The binder covers a patch of a bacterial DUF469 domain-containing protein that is mostly β-strand, together with part of a helix and a C-terminal loop rich in aromatic residues. Acidic and hydrophobic side chains share the strand surface. The binder is a 116-residue nanobody, numbered sequentially along its chain rather than by an antibody scheme. All structures and outcomes here are computed predictions, plausible but untested.

Target: MATNRSRRLRKKMRVDEFQELGFDITWTFDASVSEAEIDATVDKFIEEVIEARKLGFHGGGHIEWEGIIATQTIGKCTEEDIAAVKAFWAGQKVTQLEVSELYDIWWS

Starting nanobody: QLQLVESGGGLVQAGGSLRLSCTASGSTSRMGWFRQGPGKEREFVAVINVRIGSTYYVDSVKGRFTISRDNAKNTLYLQMNSLKSEDTAVYYCAANKLLQPNYIYWGKGTRVTVSS

The predicted pose of the binder on its target:
């Protein structure tokens, strides 16, 4: 049999099609960037990358930002999602950007 | 790099309650509790994803233990109710530092003894 577990059990255990993958991110704006510019850039990031790809960003900051990126529903972030995030920030006034590898957001 | 300091352990009667605390020195992604009973291997107890806020528990503690976090204090809590003798263990705080999901940092542990 393909699996010995029901769909309901797989969902409860968060395995197979119910595994959730995300990644961590930090970035730091150049000190010269104004608060209004920061807000506009973060709004653009959320709209053009996060929401457009059906992702969620769970984080915060002012000059220094940190958080976790995951899908809006049960699902898996991909290497393509990481690449899109890196591409967005490559064109911005930041002094650092770091992203983690993909990981199972639940310790399982 | 990341320091985790537990407190709140002690001696308690069966059916009683204790609250464990763990303060982290830096940003984390997942935080949780493991425990090691006498003559046993360390076992998972509970985890919280500190940003998303979702939690997960081992079956043996569901309904009795509650994990939570005070983000302002960077402090993780484990409320343990309806304690049983089998809950006797050293409880370890564990965490992933943000950006390091494949490395678990451990506290020194806090001892919980449940007497009958």
């Amino acid at each position: 049999m393909a699996t010995n577990r029901s769909r309901r059990l797989r969902k409860k255990m968060r395995v197979d099609e119910f595994q959730e993958l995300g990644f961590d991110i930090t970035w730091t704006f150049d000190a010269s960037v104004s608060e209004a510019e920061i807000d506009a850039t973060v709004d653009k990031f959320i709209e053009e990358v996060i929401e457009a790809r059906k992702l969620g960003f769970h984080g915060g900051g002012h000059i220094e930002w940190e958080g976790i990126i995951a899908t809006q529903t049960i699902g898996k972030c991909t290497e393509e999602d990481i690449a899109a995030v890196k591409a967005f920030w490559a064109g911005q006034k930041v002094t650092q950007l770091e992203v983690s590898e993909l990981y199972d957001i639940w310790w399982s | 790099q990341l320091q985790l300091v537990e407190s709140g352990g002690g001696l308690v009667q069966a059916g009683g309650s204790l609250r464990l605390s763990c303060t982290a020195s830096g940003s984390t992604s997942r935080m949780g509790w493991f425990r090691q009973g006498p003559g046993k291997e360390r076992e998972f107890v509970a985890v919280i994803n500190v940003r998303i806020g979702s939690t997960y528990y081992v079956d043996s503690v569901k309904g009795r233990f509650t994990i939570s976090r005070d983000n302002a204090k960077n402090t993780l809590y484990l409320q343990m109710n309806s304690l049983k003798s089998e809950d006797t263990a050293v409880y370890y705080c564990a965490a992933n530092k943000l950006l390091q999901p494949n490395y678990i940092y451990w506290g020194k542990g806090t001892r919980v003894t449940v007497s009958s």

Each design mutates the working design, meaning the best so far. Mutations are always in the nanobody.

## Design 1: R51->Y

R51 lies against the target's strand residues H58, E66 and I68, forming a salt bridge with E66. Tyrosine here is predicted to stabilize the complex, and the variant becomes the working design. Y51 keeps those neighbours, hydrogen-bonds to E66 and also reaches G59 and G67. Glycines leave a strand's face open, so a broad ring probably covers it better than a flexible chain.

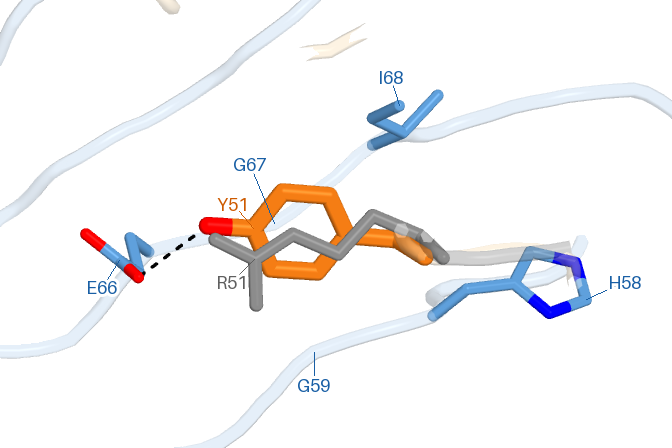
R51->Y, with the old side chain gray, the new one orange, and target H58, G59, E66, G67 and I68 blue. In every panel, a dashed line is a polar contact in that particular model; some don't hold up in repeat predictions, and the text doesn't count them.

## Design 2: R30->I/N49->V

R30 rests on the target's Y103, I105 and W107 and hydrogen-bonds to the D104 backbone, while N49 only grazes I68 and I105. The variant is predicted to bind less tightly than the working design and is dropped. I30 keeps the packing and V49 meets target I105 and W106, but the D104 bond disappears, as does one from binder N96 to W107. Those losses may outweigh the added packing, though neither mutation can be blamed alone.

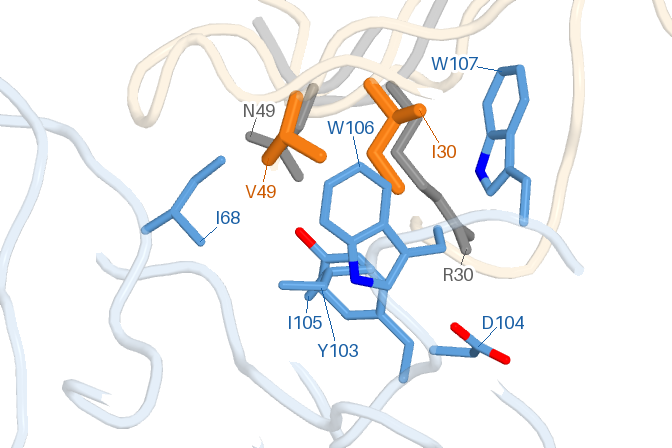
R30->I/N49->V beside target I68 and Y103 through W107.

## Design 3: Y51->A

Y51 spans the target's H58, G59 and E66 through I68. As I read the model, alanine is a large loss for binding, so tyrosine stays. A51 touches only H58 and I68, and new contacts from binder R30 and N49 to the target's C-terminal loop do not compensate. The ring's coverage and its bond to E66 appear to matter greatly.

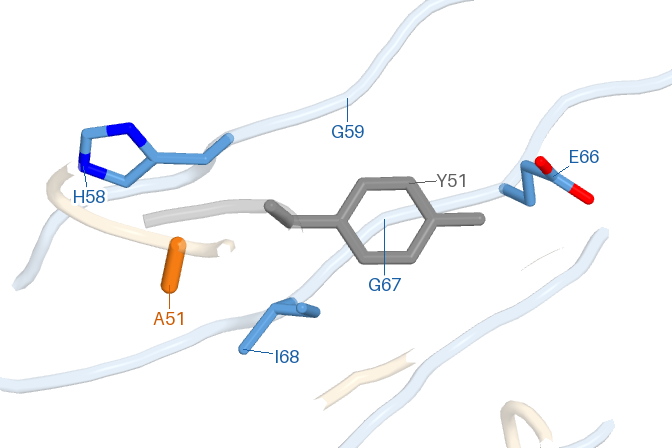
Y51->A over target H58, G59, E66, G67 and I68.

## Design 4: S29->W

S29 sits at the edge of contact with target D24, I68 and Y103. With tryptophan, predicted affinity goes down, and serine is retained. W29 hydrogen-bonds to D24 and Y103 and lies against D24, G67 and I68, but binder R30 loses target I105 and Y51 loses I68. The bulky ring seems to win its contacts at its neighbours' expense.

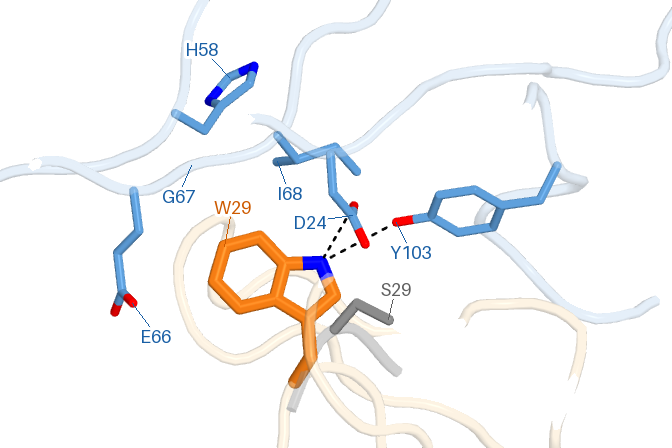
S29->W among target D24, G67, I68 and Y103.

## Design 5: R30->V/P101->Y

R30 holds the target's C-terminal loop, including the D104 backbone, and P101 sits against target S100 and Y103. Computed affinity falls far below that of the working design, and the pair is discarded. The model cannot place this variant reliably, so there are no new contacts to interpret and no way to divide the blame.

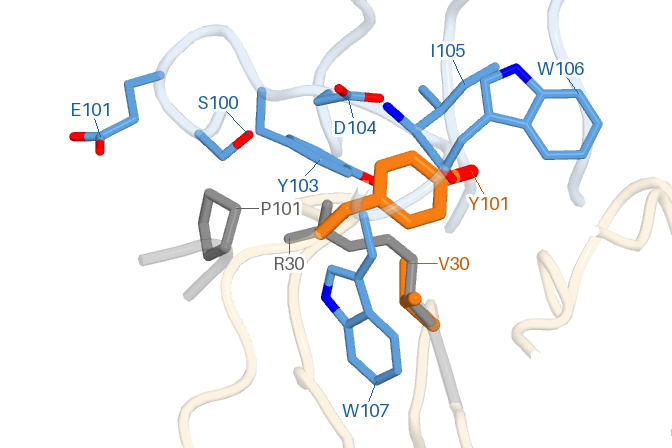
R30->V/P101->Y laid onto the earlier design's pose, near target S100, E101 and Y103 through W107.

## Design 6: I52->Y

I52 touches only the target's H58. Against the working design, the predicted outcome for tyrosine is a loss, so isoleucine remains. Y52 keeps H58 and adds I68, A70 and I105. The contacts do not explain the decline.

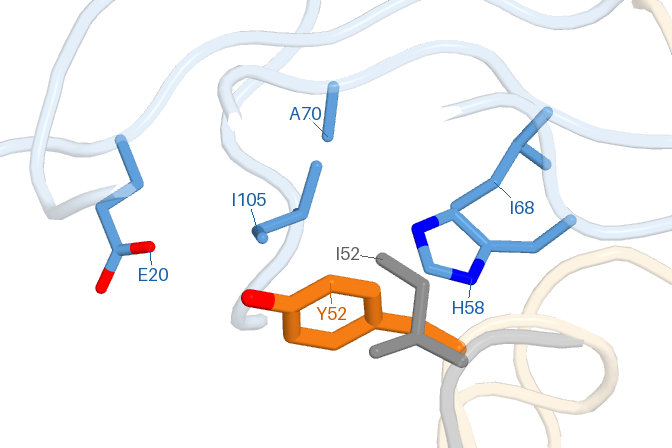
I52->Y with target H58, I68, A70 and I105.

## Design 7: G32->Q/Y56->L

G32 brushes target W107, and Y56 leans on W106. Together the mutations stabilize the modelled complex, and both enter the working design. L56 nestles against target M13, W106 and W107, whereas Q32 finds no lasting partner. Binder R30 shifts its packing from Y103, I105 and W107 to W106, and I52 picks up I68. Leucine plausibly suits the hydrophobic surface where helix and loop meet, but this design cannot separate its effect from glutamine's.

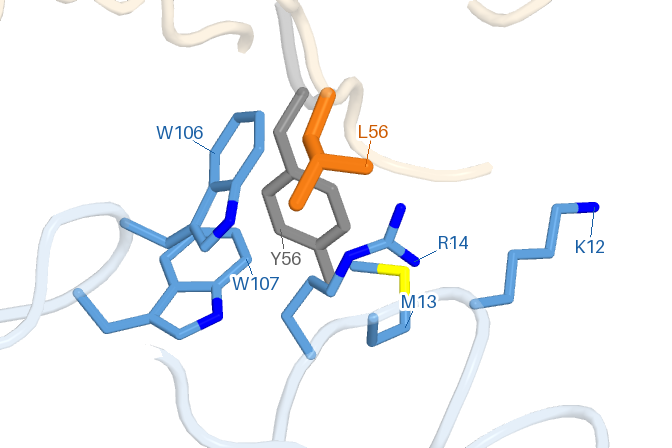
Y56->L beside target M13, W106 and W107.

## Design 8: I52->Y/L56->W

I52 now contacts target H58 and I68, and L56 contacts M13, W106 and W107. This variant is expected to bind far less tightly and is set aside. Y52 moves to target E20 and I105, hydrogen-bonding to E20, while W56 trades W106 for K12. Binder Y51 loses G59 and E66, which suggests that the larger rings together pull the nanobody away from its seat on the strands.

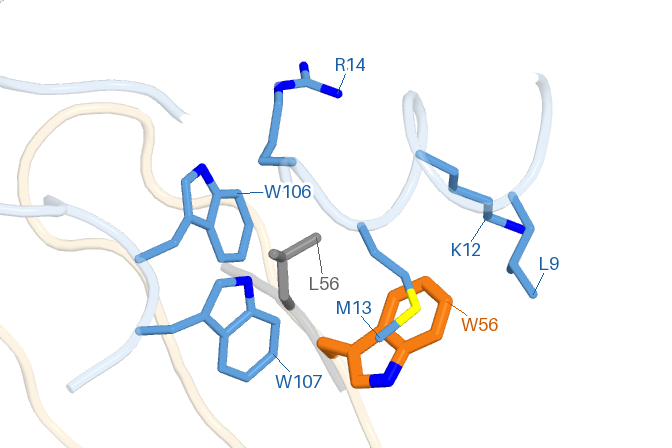
L56->W near target K12, M13, W106 and W107.

## Design 9: R30->L

R30 hydrogen-bonds to the target's D104 backbone and lies along W106. I read the prediction for leucine as a loss for binding, so arginine stays. L30 touches I105 and S108, and binder Q32 gains a hydrogen bond to S108, but the D104 bond goes and binder V47, I52 and L56 each lose some packing. Arginine probably helps fix the loop through a polar contact that an aliphatic side chain cannot make.

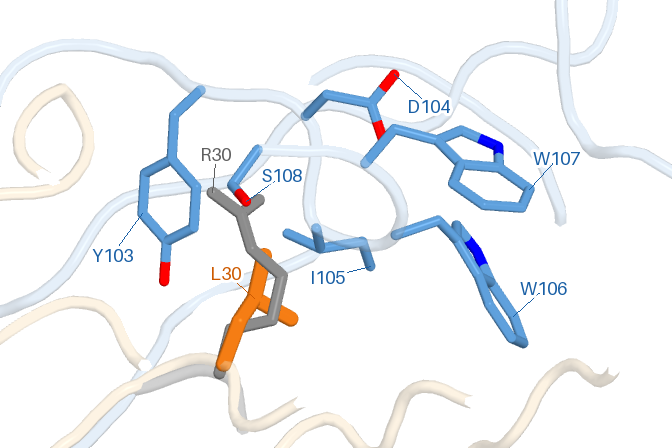
R30->L along target Y103 through S108.

## Design 10: S54->F/L98->R

S54 touches target W106, and L98 lies across D24 and E66. Under these mutations, predicted affinity drops sharply, and neither is kept. F54 still meets W106, and R98 forms salt bridges with both acids and hydrogen bonds to the I25 and G67 backbones. However, binder S27 loses its bond to E66, L56 loses M13 and L99 loses I25. Burying arginine may cost more than the pairing repays, although phenylalanine could also be responsible.

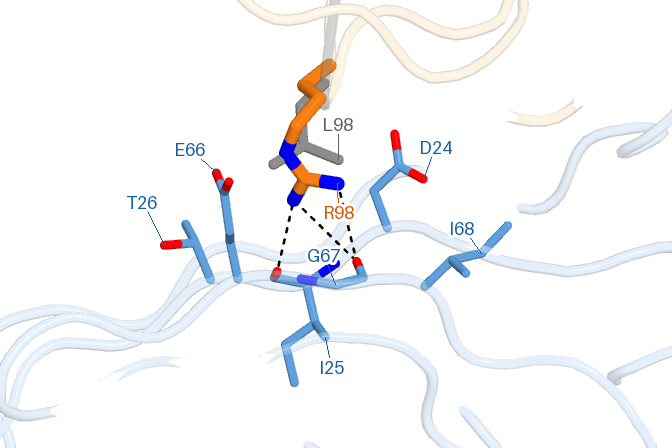
L98->R with target D24, I25, E66 and G67.

## Design 11: L56->V

L56 sits against the target's M13, W106 and W107. With valine, computed affinity declines relative to the working design, which keeps leucine. V56 has the same partners, so the contacts offer no direct explanation. The shorter, β-branched side chain may simply fill the space less well.

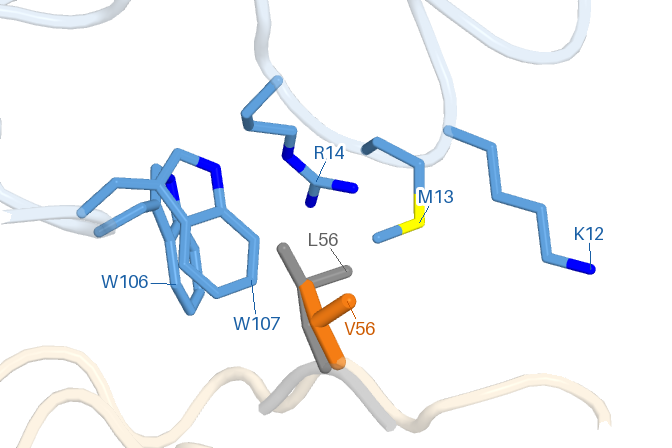
L56->V against target M13, W106 and W107.

## Design 12: L56->Y/Y103->K

L56 links target M13 to W106 and W107, while the binder's own Y103 has no stable contact with the target. Compared with the working design, the modelled result is a loss, and both mutations are dropped. K103 also stays out of contact. Y56 touches target K12, M13 and W107 but misses W106, as binder V47 now does. This fits a preference for leucine at 56, though an indirect effect of lysine remains possible.

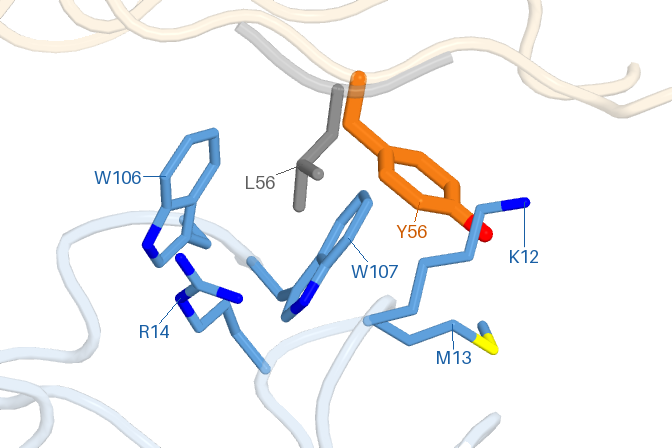
L56->Y beside target K12, M13, W106 and W107.

## Design 13: Y51->K/S54->V

Y51 covers the target's strands around G59 and G67 and bonds to E66, while S54 touches W106. The pair is predicted to destabilize the complex and is not carried forward. V54 stays on W106, but K51 relocates to target E20 and I105, making a salt bridge with E20 and hydrogen bonds to T71 and T73. Binder I52 loses H58 and I68. The new polar contacts apparently cannot replace the lost strand packing.

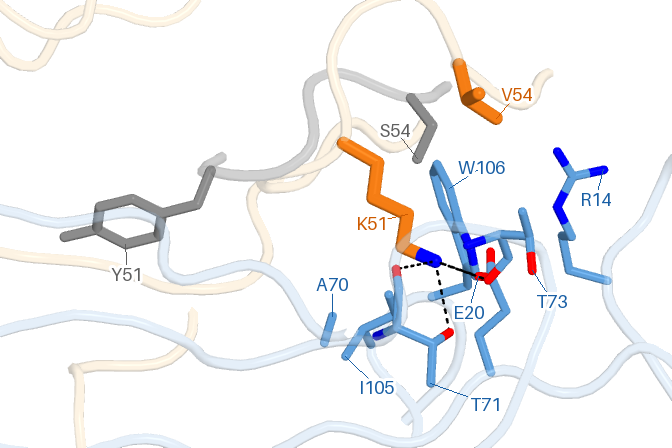
Y51->K/S54->V, with the old binder laid onto the new pose, near target E20, T71, T73, I105 and W106.

## Design 14: L98->G

L98 rests on target D24 and E66. To my eye, the prediction makes glycine a major loss for binding, and leucine is retained. G98 scarcely reaches D24 and leaves E66 altogether. Even beside these acids, aliphatic bulk seems valuable, and glycine may also loosen the binder's loop.

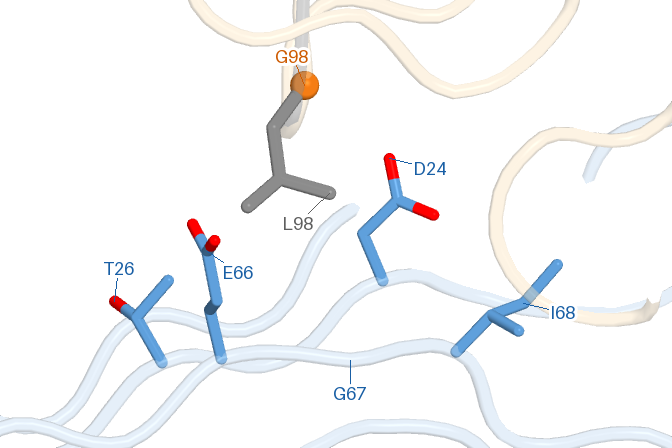
L98->G over target D24 and E66.

## Design 15: I52->Q

I52 lies against target H58 and I68. With glutamine, expected affinity goes down, so the working design stands. Q52 leaves both and only skims target Q72, while neighbouring Y51 loses G59 and E66. An aliphatic residue at 52 probably helps keep that tyrosine seated.

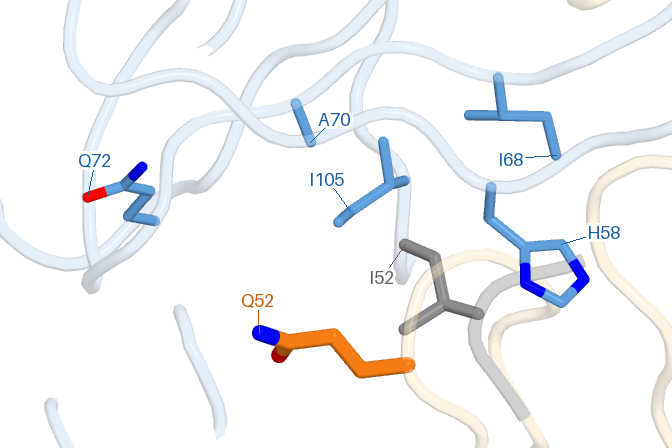
I52->Q with target H58, I68 and Q72.

## Design 16: N49->L

N49 makes only glancing contact with target I105 and W106. With leucine, computed affinity improves, and the mutation joins the working design. L49 packs against both residues. Binder R30 adds packing and a backbone hydrogen bond at I105, and P101 reaches target E101. A nonpolar side chain likely suits this hydrophobic stretch better than an amide does.

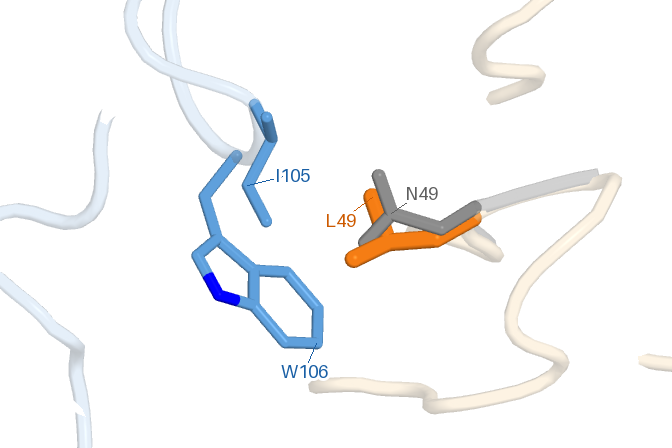
N49->L against target I105 and W106.

## Design 17: L98->I

L98 still lies across target D24 and E66. In silico, the isoleucine variant's affinity is on par with the working design, which keeps leucine. I98 touches the same acids, although binder P101 loses target E101. Similar aliphatic bulk appears sufficient with either branching pattern.

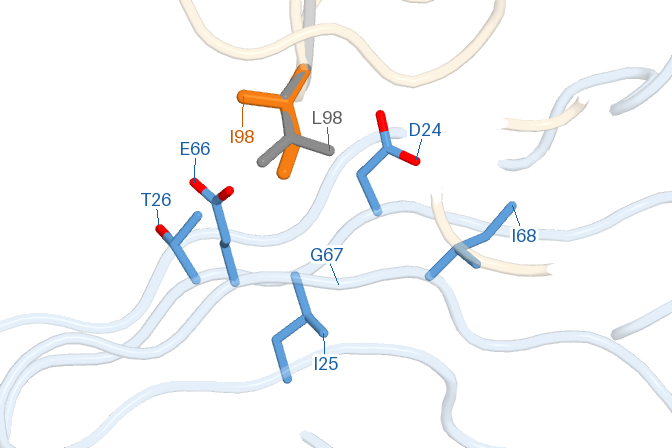
L98->I beside target D24 and E66.

## Design 18: I52->L

In the current working design, I52 touches just the target's H58. The predicted outcome for leucine is a wash, so isoleucine stays. L52 keeps H58 and adds I68 with no evident benefit, suggesting that either isomer serves here.

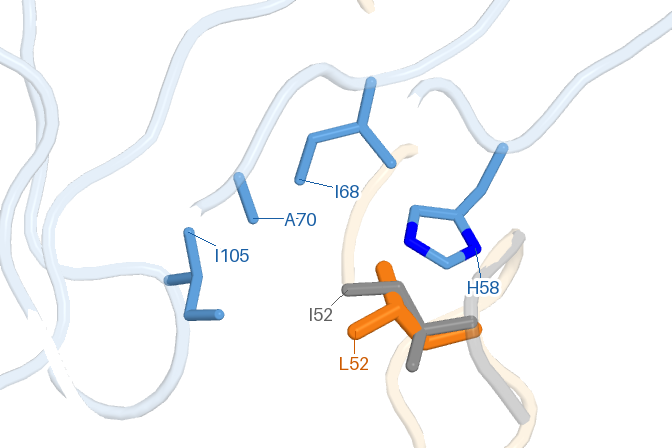
I52->L near target H58 and I68.

## What the target wants

The best design overall carries G32->Q/N49->L/R51->Y/Y56->L. It has a confidently modelled interface and is predicted to bind far better than the starting nanobody.

Final nanobody: QLQLVESGGGLVQAGGSLRLSCTASGSTSRMQWFRQGPGKEREFVAVILVYIGSTLYVDSVKGRFTISRDNAKNTLYLQMNSLKSEDTAVYYCAANKLLQPNYIYWGKGTRVTVSS

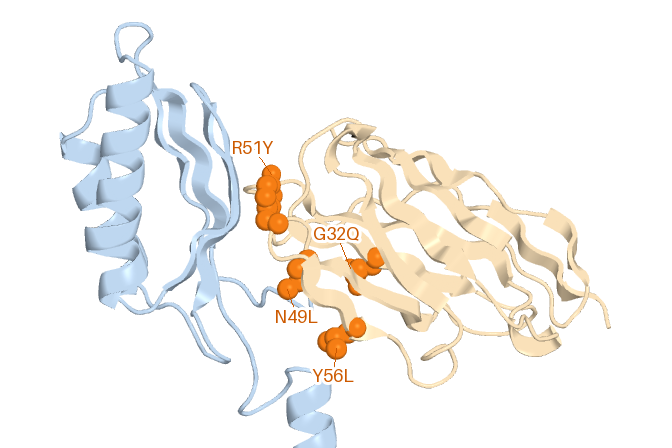
The whole final complex, with the target pale blue, the binder pale orange and the side chains that differ from the start as orange spheres.

On the target's strands, the predictions favor tyrosine at binder position 51, covering G59 and G67 and bonding to E66. They favor leucine or isoleucine at 52, beside target H58, and at 98, over D24 and E66. Binder L99 also spreads across the strands and bonds to D24 through its backbone, but no mutation tests its contribution.

At the target's C-terminal loop, they favor arginine at binder position 30 for hydrogen bonds to the backbone, leucine at 49 against I105 and W106, and leucine at 56 between M13 and the tryptophans. Q32 is carried along with L56, and its own value is unknown.

The predictions argue against stripping the side chain from binder position 51 or 98, shortening 56, putting glutamine at 52, or replacing R30 with an aliphatic residue. Large aromatics fare poorly at 29 and 52, as do paired mutations that put them at 56 or put a positive charge at 51 or 98. Extra contacts alone are a poor guide on this surface, where the favored side chains fit their local patch and leave Y51 seated on the strands.